Engineer: How does a small helical binder hold a surface where charged arginines and polar hydroxyls lie beside exposed nonpolar side chains? The target is a YopX protein domain-containing protein, and the minibinder has 66 residues.

Target sequence: MSEINFKAKRIRADEWIDCNPIKPNEVFHNPNIGVINKCSIDLNTICKSTGAQDCDGTPIYEHDLLRCKRTDSIFEVVWNQGNTSFSLVNTECPVLYPTNTLGRMLHNRHLKVVGNKFDKKGGSK

Starting binder: SRERRERAGRVALGELRLFANGEDDRERYLTPEQKREIAERQVEIIRKAGQLNPEVEDLVRRFLSQ

Co-folded model of the target and the binder:
Amino acid sequence: MSEINFKAKRIRADEWIDCNPIKPNEVFHNPNIGVINKCSIDLNTICKSTGAQDCDGTPIYEHDLLRCKRTDSIFEVVWNQGNTSFSLVNTECPVLYPTNTLGRMLHNRHLKVVGNKFDKKGGSK
Amino acid sequence: SRERRERAGRVALGELRLFANGEDDRERYLTPEQKREIAERQVEIIRKAGQLNPEVEDLVRRFLSQ
């Protein structure tokens, strides 16, 4: 387990920053901005580490998009409060059953991280 | 867009095949109602893509009978 528990995007940049530990008590004029490792971050993009890795060993974070190699399905990593676990939701068929836990899905599928919900296609306007 | 719907249909068909062939362990823990909901949603995606065929009907029957 790495000491990195979160990632978040820099303000005004399309750049992910690894966060460990997070110090959320810093005060800003904008409540959506924080500071991690001397970088301003967008607090709305904080993604928790799941502690798991994809089929290539890439660490998996909350809201990551995982592609199933066999079906080309894209799954989003979400927190399921109902069973207090990370789960996968098929982005084209968004049902969330208790059996959709990340661990079970990683056992049943060859999943590869291909992005994150907060990624953008290009430069910000 | 047509291309996005067609891709979604192919993905949904692949998901049905995986379930019907018992290649997703969740089958052991899904209720009959949950299986029916999964099948209905995947079939609808395939239908909207214009990709219904006899294989789809066979896959659904096998999945729901497990």
């Amino acid at each position: 387990m790495s000491e990195i528990n979160f990632k978040a995007k820099r303000i005004r940049a399309d750049e992910w920053i690894d966060c460990n530990p997070i110090k959320p008590n810093e005060v800003f004029h904008n409540p959506n901005i924080g500071v991690i490792n001397k970088c301003s971050i967008d607090l709305n993009t904080i993604c928790k580490s799941t502690g798991a890795q994809d089929c290539d060993g890439t660490p998996i974070y909350e809201h990551d998009l995982l592609r199933c190699k066999r079906t080309d399905s894209i799954f989003e990593v979400v927190w399921n409060q109902g069973n207090t676990s990370f789960s996968l939701v098929n982005t084209e068929c968004p049902v969330l059953y208790p059996t959709n836990t990340l661990g079970r899905m990683l056992h049943n599928r060859h999943l590869k991280v291909v992005g994150n919900k907060f990624d953008k296609k290009g430069g910000s306007k | 867009s047509r291309e996005r719907r067609e891709r979604a249909g192919r993905v949904a068909l692949g998901e049905l095949r995986l379930f019907a062939n018992g290649e997703d362990d969740r089958e052991r823990y899904l209720t009959p109602e949950q299986k029916r909901e999964i099948a209905e949603r995947q079939v609808e995606i395939i239908r909207k893509a214009g990709q219904l065929n006899p294989e789809v009907e066979d896959l659904v029957r096998r999945f729901l009978s497990q």

Analyst: Every structure and binding outcome here is predicted, not measured. Each mutant is made from, and compared with, the baseline, meaning the best design so far.

Engineer: Binder G9 has no steady target contact, while R41 in helix 2 rests against target C93 and V95. Is G9A with R41T predicted to be affinity-enhancing, affinity-reducing or neutral?

Analyst: Strongly affinity-reducing. T41 only grazes target V95 and Y97. Lost packing may matter, but so may an effect of alanine within the binder.

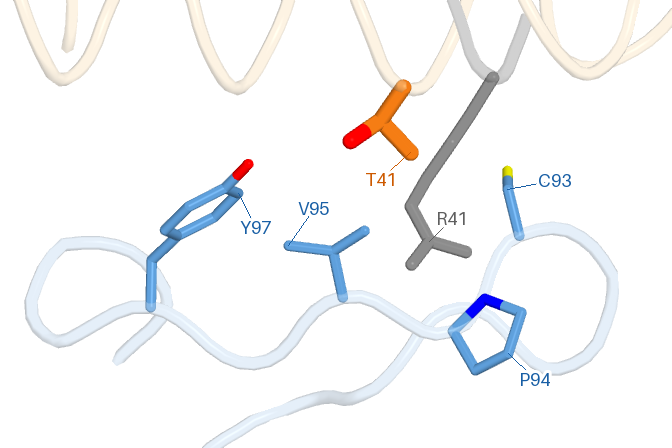
R41T beside target C93, V95 and Y97, with the old side chain gray, the new one orange and target residues blue. Throughout, dashed lines are the polar contacts of just the one model drawn; some don't hold up in repeat predictions, and the text doesn't count them.

Engineer: Binder A8 brushes target E92, E23 forms a salt bridge with R70, and Q34 lies against Y97. Are A8Y, E23Q and Q34F favourable together?

Analyst: No, predicted binding is far worse, with no reliable placement of the binder. Removing the charge facing target R70 is one possible cause.

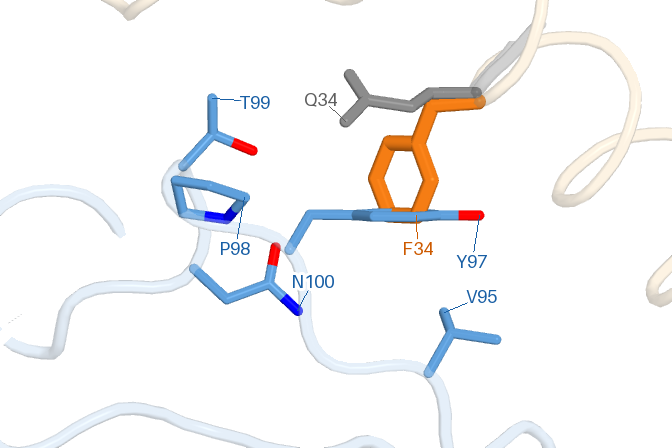
Q34F overlaid on the baseline pose, near target Y97 and P98.

Engineer: In helix 1, binder E15 hydrogen-bonds to target T71 and S73 and pairs with R109. L18 contacts target R70, T71 and R109. Do E15D and L18D improve or spoil predicted binding?

Analyst: They spoil it badly, leaving no dependable pose. Aspartate may be too short at 15 and too polar to replace leucine's packing.

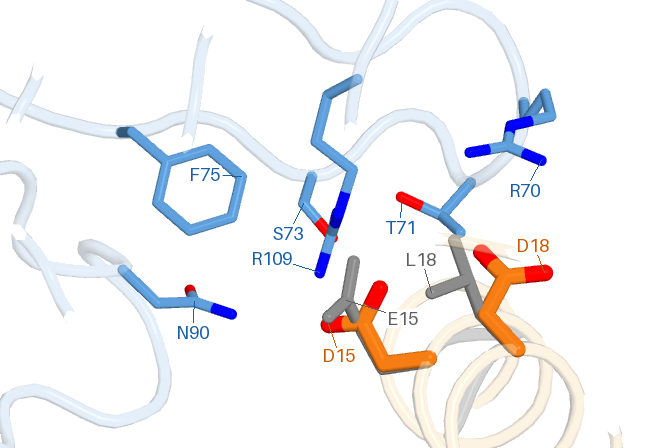
E15D and L18D overlaid on the baseline pose, near target R70, T71, S73 and R109.

Engineer: Binder V11 touches target D72 and S73, I38 meets Y97, and Q42 grazes C93. True or false: V11E, I38V and Q42L strengthen predicted binding.

Analyst: False; it is essentially unchanged, so the baseline stays. E11 and V38 keep the same partners, which may explain the tolerance. L42 has no steady contact, and binder R7 loses its hydrogen bond to the target D72 backbone.

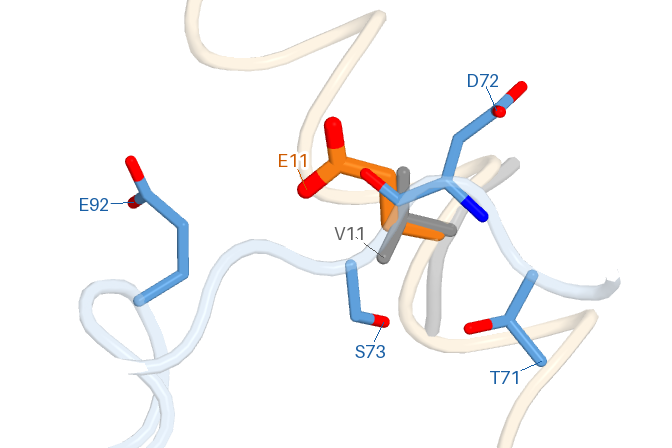
V11E beside target D72 and S73.

Engineer: Binder G14 skims target T71, E15 bonds to T71, S73 and R109, and E37 hydrogen-bonds to Y97. True or false: G14S, E15R and E37R change predicted binding very little.

Analyst: False; it deteriorates sharply, and the pose becomes uncertain. Arginine at 15 could repel target R109, although the other substitutions may contribute.

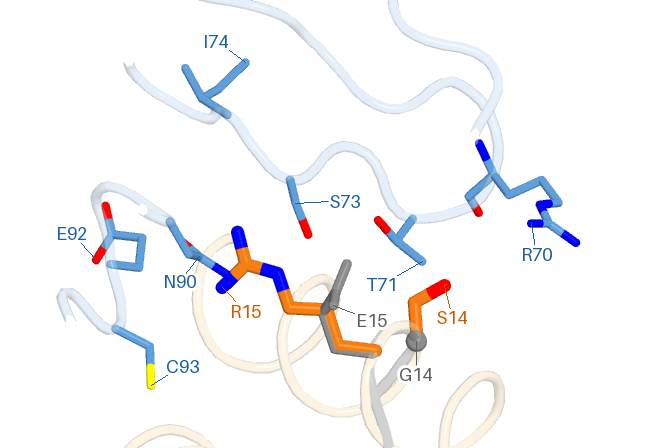
E15R and G14S overlaid on the baseline pose, near target T71 and S73.

Engineer: Binder L18 lies against target R70, T71 and R109, D25 makes a backbone hydrogen bond to N108, and Q34 touches Y97. Categorise L18K, D25I and Q34M together.

Analyst: Strongly affinity-reducing in the prediction, with no trustworthy pose. Lysine between two target arginines is a plausible liability, though it is not isolated here.

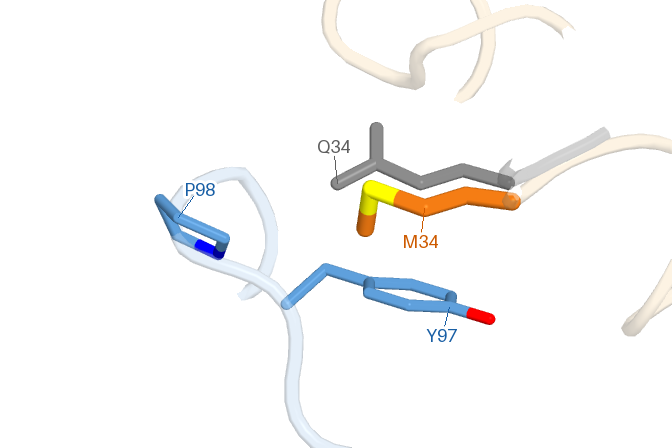
Q34M overlaid on the baseline pose, near target Y97 and P98.

Engineer: Binder loop residue R26 contacts target T99, R104 and M105, hydrogen-bonds to N100, and sits near R109. Q42 grazes target C93, and L52 has no steady contact. Are R26L, Q42F and L52F favourable?

Analyst: Yes, predicted binding improves, and all three enter the baseline. L26 rests on target R104, F42 covers C93 and V95, and F52 still has no partner. Nearby packing shifts, with binder I38 gaining target V95 and binder Q34 losing Y97. Relief of repulsion from target R109 and added nonpolar contact could both help.

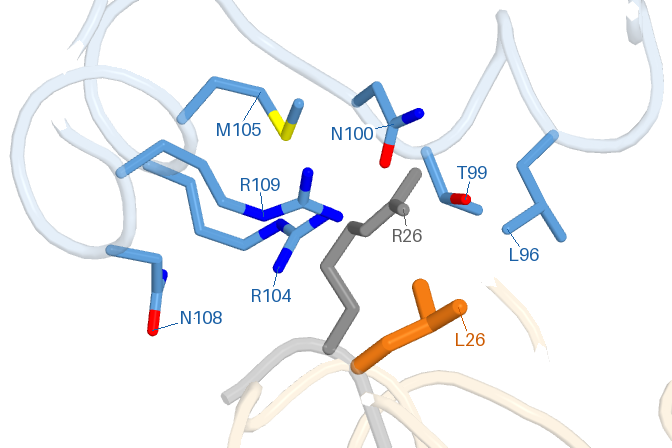
R26L among target N100, R104, M105 and R109.

Engineer: Binder E27 has no steady contact, while R41 now touches target V95 and hydrogen-bonds to the P94 backbone. Do E27V and R41V improve or spoil predicted binding?

Analyst: They seem to do neither and are not kept. Neither valine holds the target, and binder I38 and F42 lose target V95. The arginine's contacts appear dispensable here.

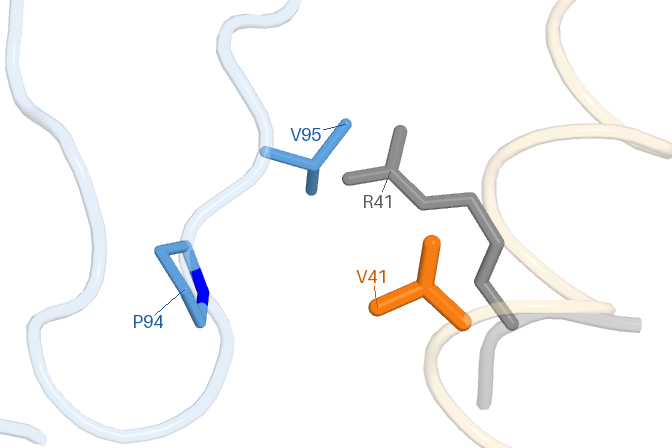
R41V beside target P94 and V95.

Engineer: In the binder loop, E23 pairs with target R70, D24 bridges R104 and R109, and Y29 leans on R104. True or false: E23W, D24I and Y29Q strengthen predicted binding.

Analyst: False; it gets much weaker, and no clear pose emerges. Removing two acids that face target arginines is the likeliest reason.

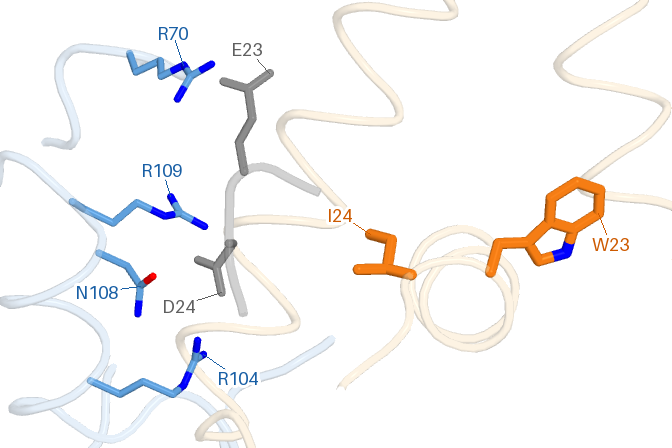
E23W and D24I overlaid on the baseline pose, near target R70, R104 and R109.

Engineer: Binder V11 touches target S73, and F42 covers C93 and V95. True or false: V11S with F42M changes predicted binding very little.

Analyst: True, and the baseline stands. S11 hydrogen-bonds to target S73 and N90, but M42 only brushes C93, and binder R7 loses its bonds to target D72. Gains and losses may cancel.

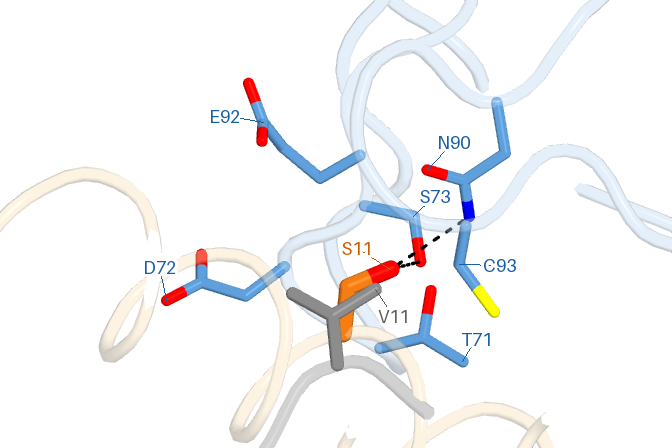
V11S beside target S73 and N90.

Engineer: Binder E15 pairs with target R109, E23 with R70, and D24 with R104 and R109. Categorise E15Q, E23D and D24Q together.

Analyst: Predicted to be strongly affinity-reducing, with the placement unresolved. Amides can hydrogen-bond but cannot form salt bridges, so lost charge probably matters. The shorter acid at 23 may also hurt.

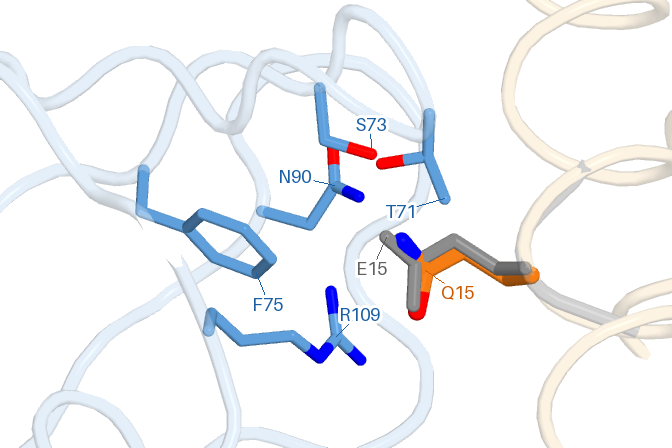
E15Q overlaid on the baseline pose, near target T71, S73 and R109.

Engineer: Binder E15 bonds to target T71, S73 and R109, while R41 contacts P94 and V95. Is E15D with R41M favourable?

Analyst: No, predicted binding is far worse. D15 keeps target R109 but trades T71 and S73 for N90, while M41 still touches V95. Since valine is tolerated at 41, the likelier cause is aspartate's shorter reach.

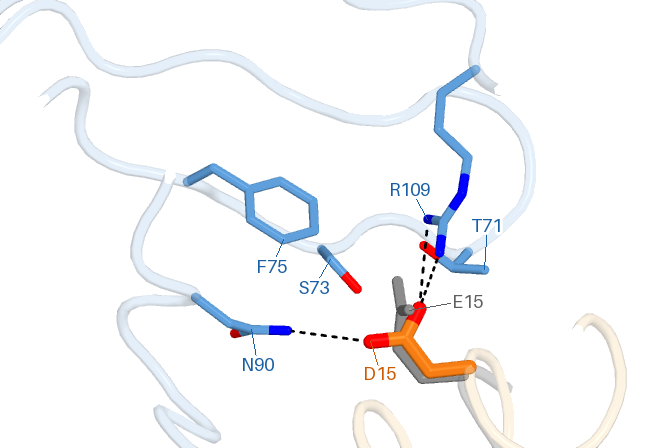
E15D among target T71, S73, N90 and R109.

Engineer: Binder L18 rests against target R70 and R109, and L26 against R104. Do L18E and L26M improve or spoil predicted binding?

Analyst: They spoil it. E18 gains a salt bridge to target R70 and touches T71, while M26 shifts to Y97. The new charge pair apparently fails to repay the leucines' lost packing along the arginines.

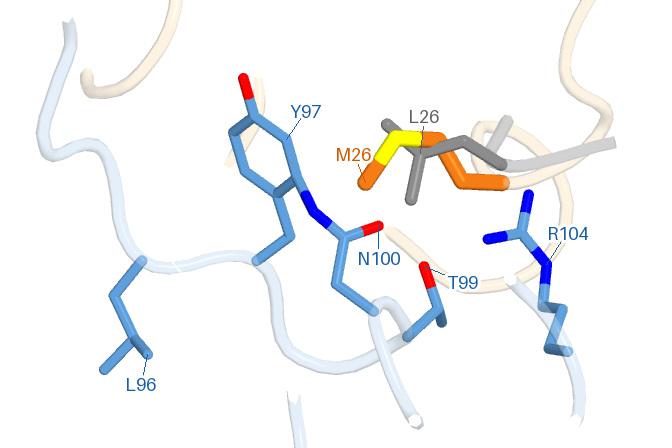
L26M near target Y97 and R104.

Engineer: Binder F19 skims target R109, I38 meets V95, and R41 contacts P94 and V95. True or false: F19S, I38V and R41Q strengthen predicted binding.

Analyst: False; it weakens greatly, with no reliable pose. Positions 38 and 41 tolerate change in other mutants, so F19 may support the binder's fold. Its slight target contact does not explain the loss.

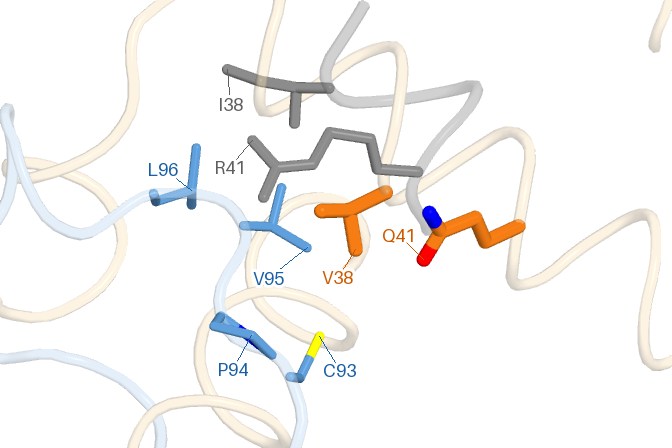
I38V and R41Q overlaid on the baseline pose, near target P94 and V95.

Engineer: Binder G14 hardly reaches target T71, and R41 contacts P94 and V95. True or false: G14A with R41T changes predicted binding very little.

Analyst: False; it improves, and both join the baseline. A14 sits against target T71, while T41 keeps V95 without the P94 bond. Alanine may fill a small gap and steady the helix. R41T also appears in the much poorer G9A mutant, so that loss probably depends on G9A or the earlier baseline.

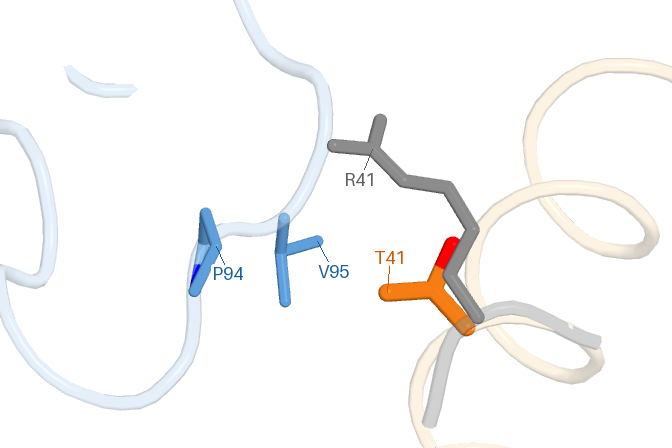
R41T beside target P94 and V95.

Engineer: Binder D24 bridges target R104 and R109, D25 bonds to R104 and N108, and I45 touches C93. Categorise D24E, D25R and I45F together.

Analyst: Affinity-neutral in the prediction, and not kept. E24 holds target R109 and N108, R25 makes a backbone hydrogen bond to R104, and F45 covers C93 and P94. These may offset the lost salt bridges to target R104 and the lost packing of binder Y29.

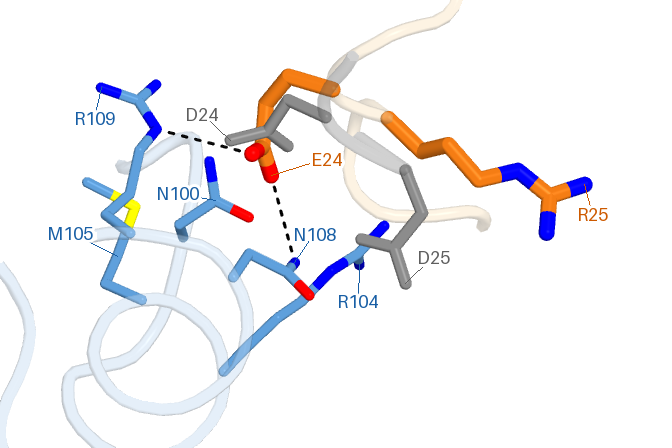
D24E and D25R near target R104, N108 and R109.

Engineer: Which design is best overall?

Analyst: The one carrying G14A, R26L, R41T, Q42F and L52F. Its predicted binding is far better than the start's, and its interface is modelled with confidence.

Final binder: SRERRERAGRVALAELRLFANGEDDLERYLTPEQKREIAETFVEIIRKAGQFNPEVEDLVRRFLSQ

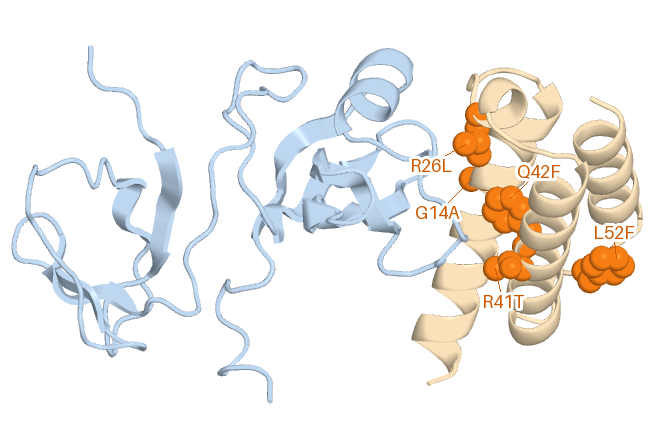
The final complex, with the target pale blue, the binder pale orange and side chains that differ from the start as orange spheres.

Engineer: What does this target want from a binder?

Analyst: The predictions favour acids facing its arginines. Binder position 15 appears to need glutamate, whose charge and length serve target T71, S73 and R109 together. Binder E23 pairs with target R70, and D24 with R104 and R109.

They also favour nonpolar packing around those bonds: a small alanine at 14 against target T71, and leucines at 18 and 26 along the arginines. In helix 2, binder I38, T41, F42 and I45 cover target C93, V95 and Y97. Binder positions 11 and 41 accept several kinds of side chain.

The predictions argue against shortening, neutralising or reversing the charge of binder E15, removing both acids at 23 and 24, or charging position 18. Because every mutant combines substitutions, these single-position preferences remain inferences.